Designing a minibinder against a Pocillopora actinoporin

How can a small protein cover oily side chains while satisfying the charges and backbone groups around them? That is the problem posed by this site on a Pocillopora actinoporin, where a helix, strands and loops meet. The binder has 63 residues and faces it with a helix and a sheet.

Target sequence: MDSGTVIAAATLTHEFLKNLLDSIASVNRKIAIGIGNGTPYRWQALNTHFYHGTSDVILPEYVKEGKAGLYTACKALGPVARGVVGVFTYYMEGADKTVAVMFSVPFNYNLYSNRWDVRIYRGKKRASREMYESMYYHSNPYEGDDGWHTKPADGFQIKGVMTSGGECVLELRITK

Starting binder: DEEEAFKRALRRFLSAYRELRRRRKNPDDRLQTEVETTAEGTLVVSLFFNGEYVISVEKPIAQ

Modelled complex:
Amino acid sequence: MDSGTVIAAATLTHEFLKNLLDSIASVNRKIAIGIGNGTPYRWQALNTHFYHGTSDVILPEYVKEGKAGLYTACKALGPVARGVVGVFTYYMEGADKTVAVMFSVPFNYNLYSNRWDVRIYRGKKRASREMYESMYYHSNPYEGDDGWHTKPADGFQIKGVMTSGGECVLELRITK
Amino acid sequence: DEEEAFKRALRRFLSAYRELRRRRKNPDDRLQTEVETTAEGTLVVSLFFNGEYVISVEKPIAQ
């Protein structure tokens, strides 16, 4: 039965995310992420894997059907300038599938640009360096270009927009 | 004025969030945010600690 494929999810708007972003540490690489659960499945957080960076508002442990998750991260302090780059995953209970969200706000914009992607994996798949590299290098991620993008993934629809700057907003919604 | 009230509420929300995160001693303590949109389009972000309500912030749709 596919009666729940059109669930109106709470939407963390660009304006809300921007205000949230302004409230975290005054660093030049940070990200606020809103992800709407428009699926008929409750999501259980698995983990975040950082290539670079650290969390401020950590992943909510779960995101109910029709609700949204709020997450923020920023560059780690230290002697070497770095971006905020990683992947987090949520297990969709009942579907036996995992939502993986990759985000990259690089330090060196002469060589790199903001990138994002969402993939659906079968089973429980924790975020890892290998997962990040697969999504960044082998899954044709979207540019953080202030433009909305939509794609199908394993029977779901992914919609999102990522801004192009170092103080970045990523607004996502997944529906079935 | 309404925008300033919203920003004050958001700062209080985040202050509460960060304080509870700092005070967590038990790895099983749950610090959970929940985000929903009302029928009228108001965004409501609520904070729960071990299942108990702490604080909310609201943002109505501008239109």
């Amino acid at each position: 039965m596919d009666s729940g494929t059109v669930i109106a999810a709470a939407t963390l708007t660009h304006e809300f995310l921007k205000n949230l972003l302004d409230s975290i540490a005054s660093v030049n690489r940070k990200i606020a992420i809103g992800i709407g659960n428009g699926t008929p499945y409750r999501w259980q957080a698995l983990n975040t894997h950082f290539y670079h960076g650290t969390s401020d508002v950590i992943l909510p442990e779960y995101v109910k059907e029709g609700k949204a998750g709020l997450y923020t991260a920023c560059k780690a302090l230290g002697p070497v300038a770095r971006g905020v780059v990683g992947v987090f995953t949520y297990y969709m209970e009942g579907a036996d599938k995992t939502v993986a969200v990759m985000f990259s706000v690089p330090f060196n914009y002469n060589l790199y640009s903001n990138r994002w992607d969402v993939r659906i994996y079968r089973g429980k798949k924790r975020a890892s360096r290998e997962m990040y590299e697969s999504m960044y290098y082998h899954s044709n991620p979207y540019e953080g270009d202030d433009g909305w993008h939509t794609k199908p993934a394993d029977g779901f629809q992914i919609k999102g927009v990522m801004t192009s700057g170092g103080e970045c907003v990523l607004e996502l919604r997944i529906t079935k | 004025d309404e925008e300033e009230a919203f920003k004050r509420a958001l700062r209080r929300f985040l202050s509460a969030y960060r304080e509870l995160r700092r005070r967590r001693k038990n790895p099983d303590d749950r610090l959970q945010t929940e985000v929903e949109t009302t029928a009228e389009g108001t965004l409501v972000v609520s904070l729960f600690f071990n299942g108990e309500y702490v604080i909310s912030v609201e943002k109505p749709i501008a239109q």

All structures and effects described here come from computer prediction and may not match real binding. Each variant is made from the running best, initially the starting binder, and compared with it. Substitutions are always in the binder.

Q: What does L14S+R21Q, both in the first helix, do?

A: Predicted affinity falls sharply, and no reliable complex emerges. In the starting design, L14 rests against target L20 and R21 hydrogen-bonds to the backbone of target D56. Serine offers little nonpolar surface and glutamine has less reach than arginine, so either could be responsible.

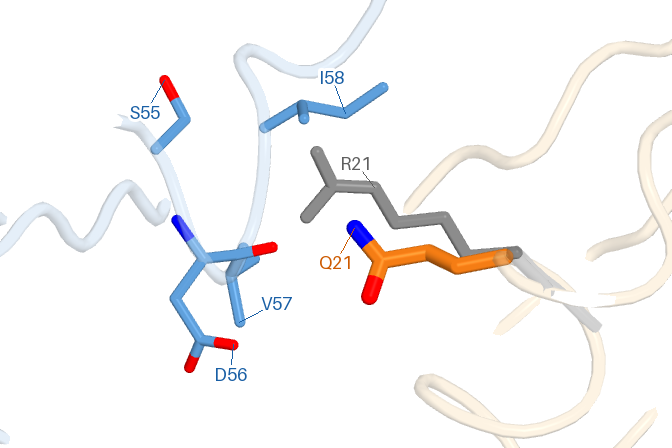
R21Q overlaid on the earlier pose near target S55, D56, V57 and I58, with the old side chain gray, the new one orange and target residues blue. These views use one predicted model apiece and draw its polar contacts as dashes; the text follows the consensus of the predictions, so the two can differ.

Q: How does V35A+K59R, in the first and third strands, fare?

A: It is expected to enhance affinity and becomes the running best. Like valine, A35 touches target L12 and A68 and pairs backbone to backbone with A68. R59 keeps the salt bridge to target E15 but gives up lysine's packing on E15 and F16, while binder E3 now lies near the like charge of E15. These contacts do not explain the gain, though alanine may let the strand sit more comfortably.

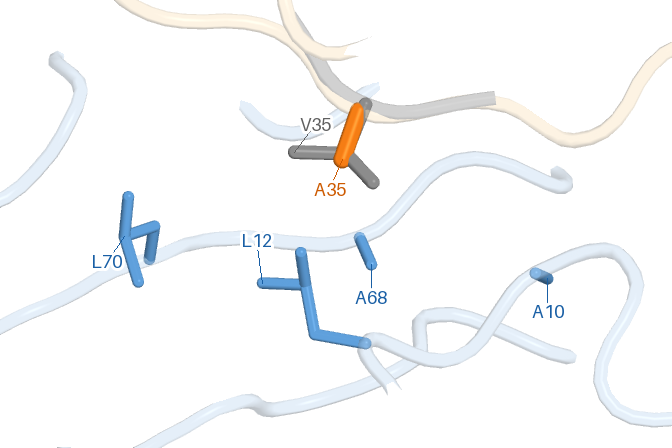
V35A beside target A10, L12, A68 and L70.

Q: What follows from L10V+T33L, in the helix and first strand?

A: The pair is predicted to diminish binding greatly. L10 spans target N19 and L20, whereas the shorter valine reaches only L20. L33 settles against target L70, which threonine only grazes, but binder R21 loses a hydrogen bond to the backbone of target S55. The new strand contact apparently cannot offset a looser helix.

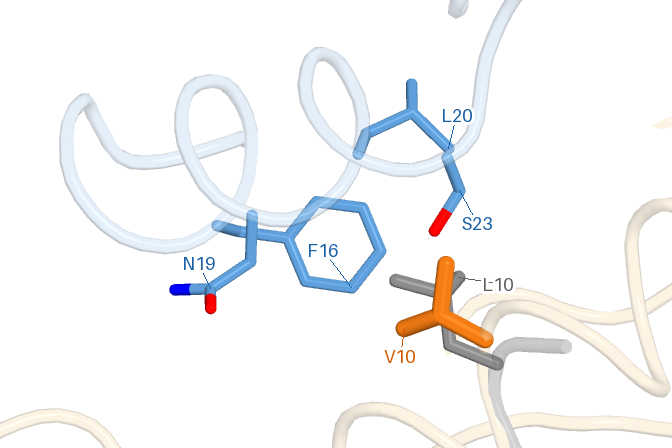
L10V with target F16, N19, L20 and S23.

Q: And F6Q+A35I, again in the helix and first strand?

A: Predicted affinity drops steeply. The F6 ring lies on target F16 and N19, while glutamine finds no lasting partner, and binder V57 also loses F16. I35 keeps alanine's contacts and adds target L70. Uncovering the aromatic F16 is a plausible cost, although isoleucine's bulk may contribute.

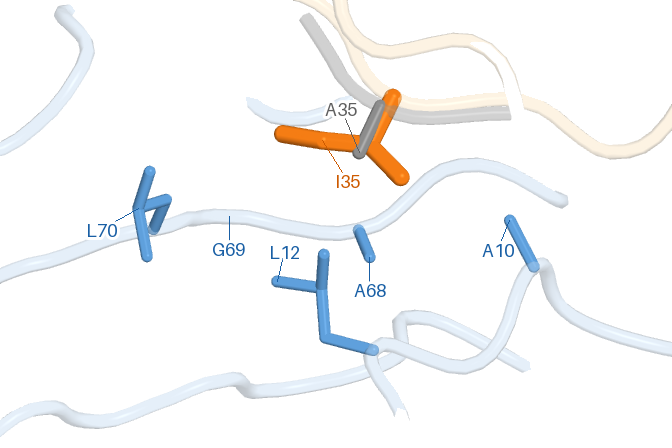
A35I among target A10, L12, A68, G69 and L70.

Q: What happens with R18M+L43F, in the helix and second strand?

A: This variant is expected to reduce affinity substantially. R18 forms a salt bridge with target D56 and a hydrogen bond to the backbone of target S23; methionine merely leans on D56. F43 touches target L12 and F16 as leucine does, but binder I61 loses target T13. Lost polar bonding, crowding by the ring, or both may be at work.

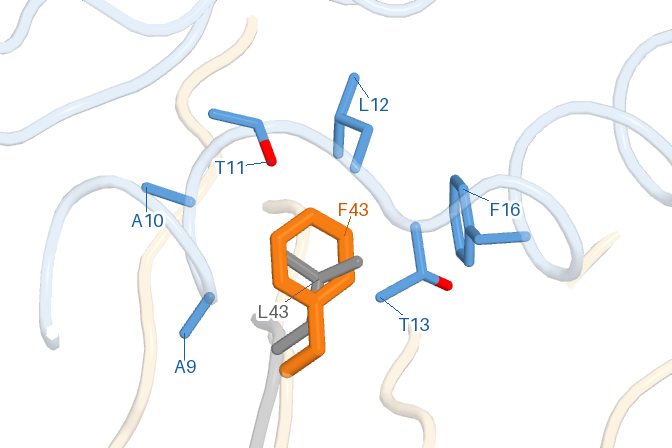
L43F near target T11, L12, T13 and F16.

Q: What about R30P+T37E+L43R, across a loop and two strands?

A: Predicted affinity falls far, and the binder cannot be placed with confidence. Proline cannot reproduce the salt bridge from R30 to target E61, and T37, which skims target A10, becomes an acid. Arginine also brings charge to where L43 meets target L12 and F16, probably a costly place to bury it.

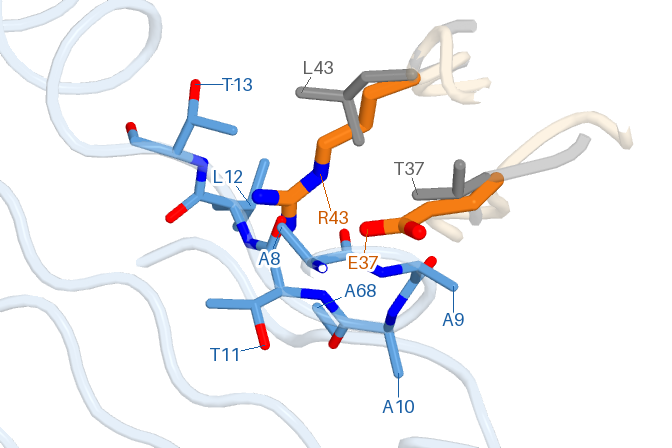
L43R and T37E overlaid on the earlier pose near target A10, T11, L12 and A68.

Q: How does the first strand respond to T33P+A35V+E36Y?

A: The combination is predicted to diminish binding markedly. P33 presses on target P60, which threonine only brushes, and V35 retains alanine's contacts. Y36 still lies against target K67 but lacks glutamate's salt bridge. That loss may matter, as may proline, which has no backbone NH and tends to disturb strands.

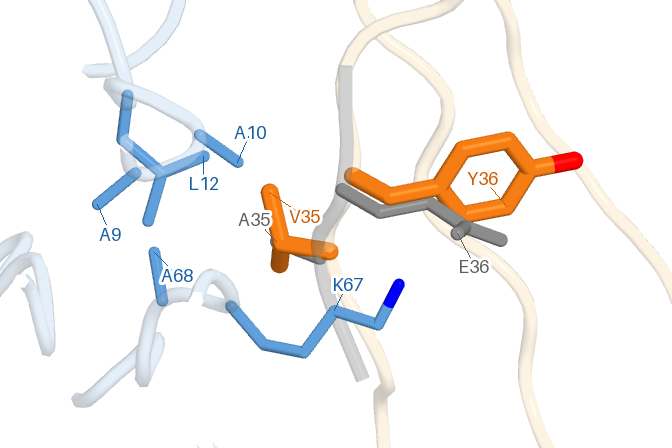
A35V and E36Y beside target A10, L12, K67 and A68.

Q: What is the effect of Q32F+L43K, in the first two strands?

A: A large fall in affinity is predicted, with no dependable binding arrangement. Q32 touches target P60 and hydrogen-bonds to the backbone of target E61 and Y62, bonds that a phenyl ring cannot make. Lysine at 43 again sets a charge against the oily target L12 and F16.

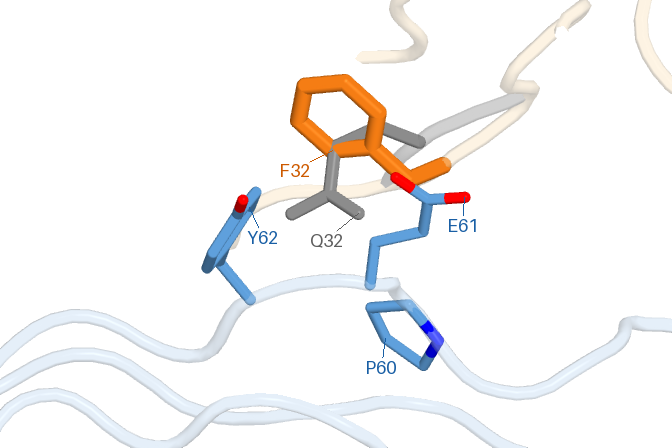
Q32F overlaid on the earlier pose near target P60, E61 and Y62.

Q: What comes of L14I+R18H+Q32T, in the helix and first strand?

A: Predicted affinity rises, and all three substitutions are carried forward. I14 keeps leucine's contacts with target L20 and S23 and adds I24. H18 trades arginine's salt bridge and its bond to target S23 for packing and a hydrogen bond with target D56. T32 lets go of target P60 and Y62 but rests on E61, still bonding to its backbone. Binder Y17 gains a bond to the D56 backbone. A closer fit is a reasonable inference, though no single substitution can take the credit.

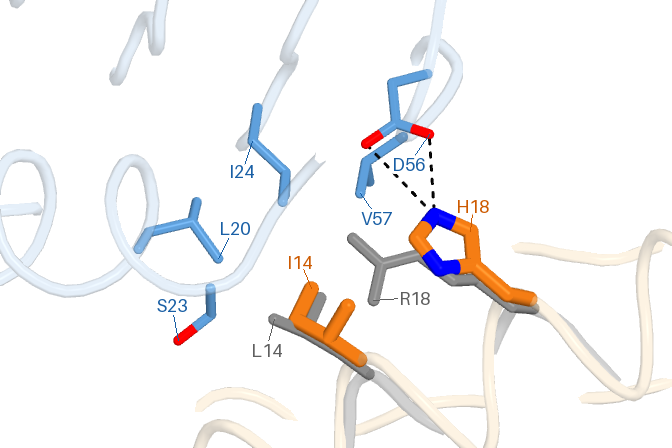
L14I and R18H with target L20, S23, I24, D56 and V57.

Q: How does K7F+E34D, in the helix and first strand, compare?

A: It is expected to reduce affinity severely, and the modelled complex is uncertain. K7 hardly reaches target N19, whereas E34 forms a salt bridge with target K64 and lies along K67. Aspartate keeps the charge but may be too short, and phenylalanine may leave an oily ring exposed.

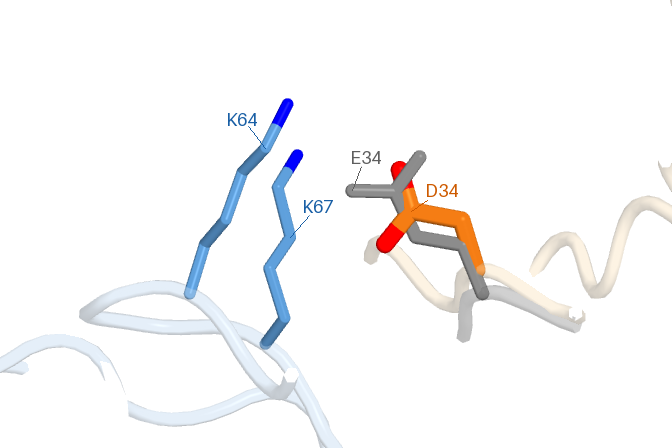
E34D overlaid on the earlier pose near target K64 and K67.

Q: What does L10F+Y17N+E34F do in those same two segments?

A: Predicted affinity plunges, leaving no trustworthy placement. L10 fits against target F16, N19 and L20, where a ring may be too bulky. Y17 covers target V57 and bonds to the backbone of D56 and I58, a reach that asparagine probably lacks. F34 removes the acid facing the target's lysines.

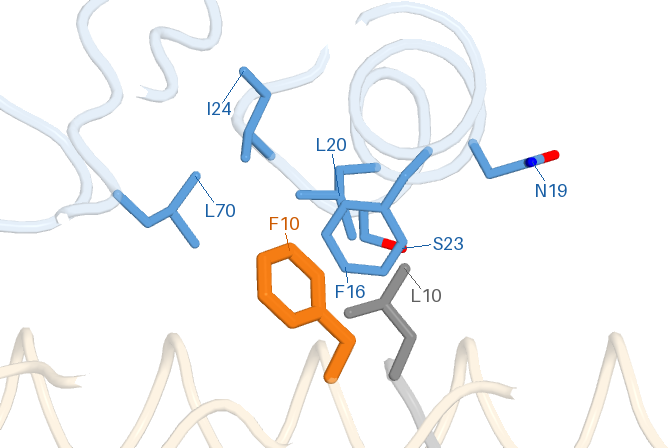
L10F among target F16, N19, L20, S23, I24 and L70.

Q: Where does R21Y+A35G+V45Y, in the helix and two strands, lead?

A: The trio is predicted to diminish binding heavily, and its position on the target is unresolved. Tyrosine is unlikely to copy the bonds from R21 to the backbone of target S55 and D56. Glycine removes the methyl group touching target L12 and A68 and may loosen the strand, while Y45 could crowd target F16, which valine contacts.

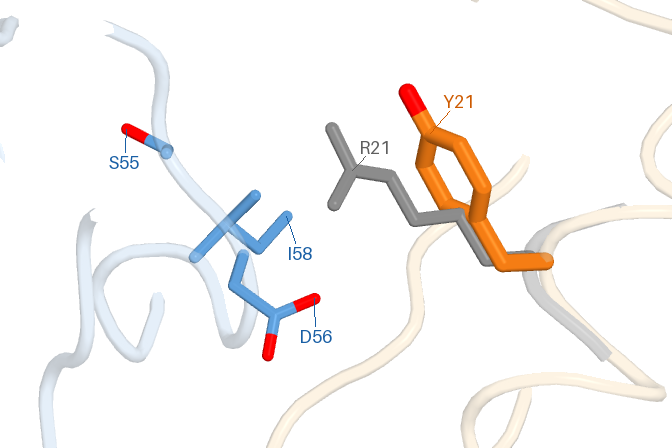
R21Y overlaid on the earlier pose near target S55, D56 and I58.

Q: What of K7F+H18N+R30N, in the helix and a loop?

A: Predicted affinity declines greatly, again without a credible complex. N18 could still hydrogen-bond but lacks the ring that H18 lays on target D56, and N30 cannot form a salt bridge with target E61. K7F has now accompanied two large losses despite lysine's minimal target contact, but neither variant isolates it.

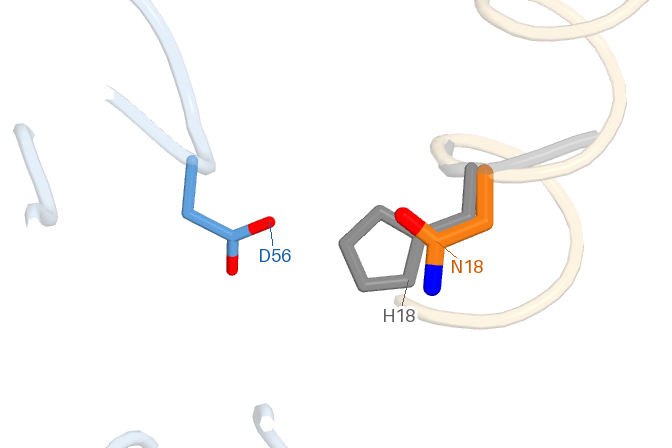
H18N overlaid on the earlier pose beside target D56.

Q: What results from I14R+L43R, in the helix and second strand?

A: This pair is expected to reduce affinity drastically, and the binder moves to a different pose. I14 sits on target L20, S23 and I24, and L43 on target L12 and F16, but neither arginine holds a stable contact. These largely nonpolar patches presumably offer too little to repay stripping water from a charge.

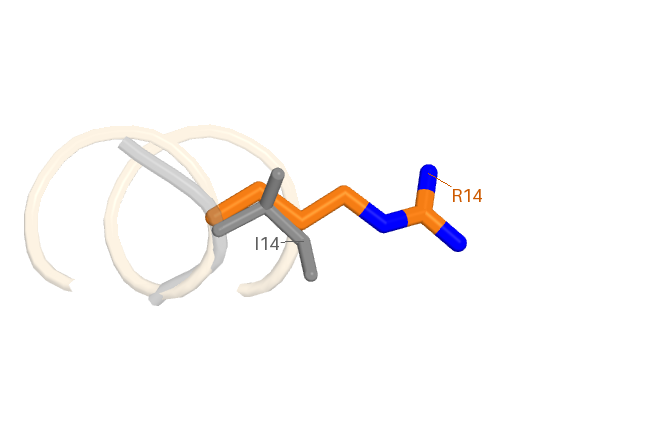
I14R with the old binder overlaid on the new pose, with no target residue near enough to be drawn.

Q: How does Y17H+E36R, in the helix and first strand, turn out?

A: Predicted affinity falls a long way, and no convincing docking remains. Histidine is shorter than Y17 and may miss its bonds to the backbone of target D56 and I58, as well as its packing on target V57. R36 replaces the salt bridge to target K67 with a likely repulsion.

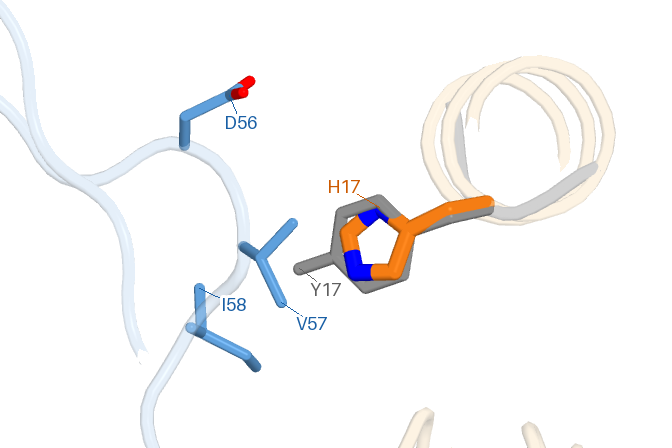
Y17H overlaid on the earlier pose near target D56, V57 and I58.

Q: What happens with R24M+L47A, in a loop and the second strand?

A: It is predicted to boost binding and becomes the running best. R24 only brushes target I58, and M24 has no persistent target contact, nor does either residue at 47. Binder Y17 even loses its bond to the backbone of target D56. The contacts leave the gain unexplained; an effect within the binder's own fold is possible.

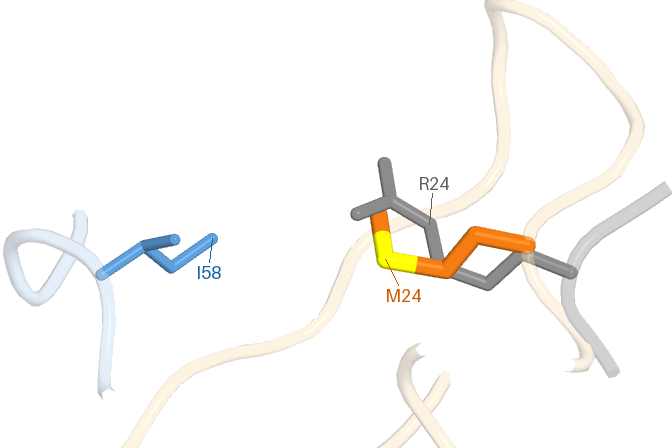
R24M near target I58.

Q: And E34Y+A35K+R59H, in the first and third strands?

A: A steep loss of affinity is expected, with the binder's placement in doubt. E34 now forms its salt bridge with target K67, and R59 pairs with target E15; tyrosine and a mostly neutral histidine are poor replacements. K35 also puts a long, charged side chain where alanine meets target L12 and A68.

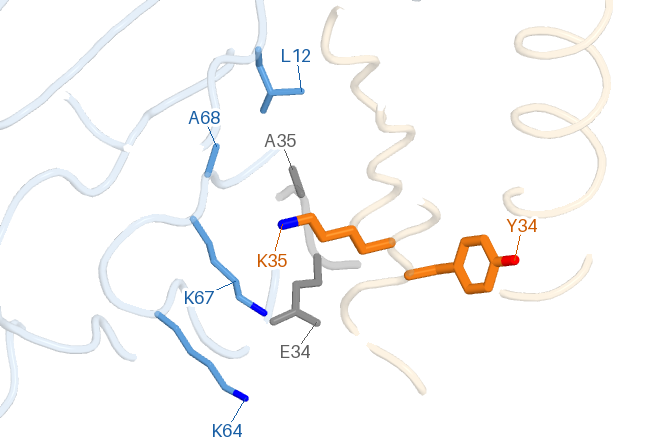
A35K and E34Y overlaid on the earlier pose near target L12, K64, K67 and A68.

Q: What does I14F+L43F, in the helix and second strand, bring?

A: Predicted affinity falls considerably. F14 keeps target L20 and S23 but exchanges I24 for target V57, and F43 adds target T11 to L12 and F16. Elsewhere, binder L10 loses target F16 and binder E34 no longer rests on K67, although binder E3 leaves the like-charged target E15. The larger rings seem to displace their neighbors, so being hydrophobic is probably not enough.

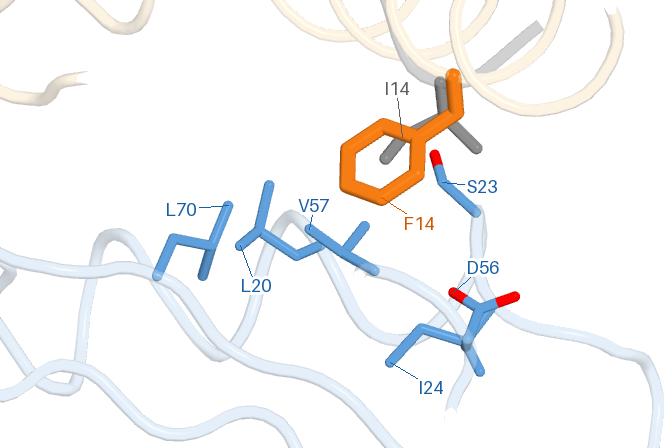
I14F among target L20, S23, I24, D56, V57 and L70.

The overall best is the running best formed by R24M+L47A, which also carries V35A+K59R and L14I+R18H+Q32T. Its predicted affinity is far above that of the start, and its interface is modelled with confidence.

Final binder: DEEEAFKRALRRFISAYHELRRRMKNPDDRLTTEAETTAEGTLVVSAFFNGEYVISVERPIAQ

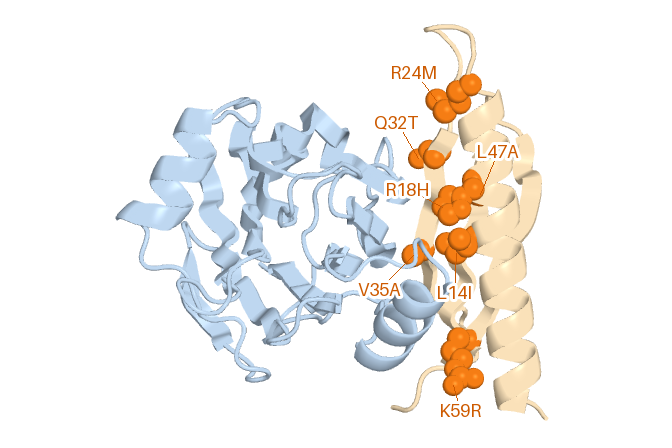
The whole final complex, with the target pale blue, the binder pale orange and side chains that differ from the start as orange spheres.

What does this target want? Since the substitutions come in groups, lessons about single positions remain inferences. The predictions favor a closely fitted nonpolar center. Binder F6, L10, L43, V45 and V57 gather around target F16, while I14 covers target L20 and I24. A small alanine at binder 35 suits the spot where its strand pairs with target A68.

Around that center, the predictions favor matched polar groups. Binder Y17, R21 and T32 hydrogen-bond to the target backbone, and H18 to target D56. Acids at binder 34 and 36 face target K67, and arginines at 30 and 59 meet target E61 and E15. The predictions argue against charges or larger rings at binder 14 and 43, against shortening or enlarging L10, and against giving up the aromatic F6 and Y17 or the surrounding salt bridges.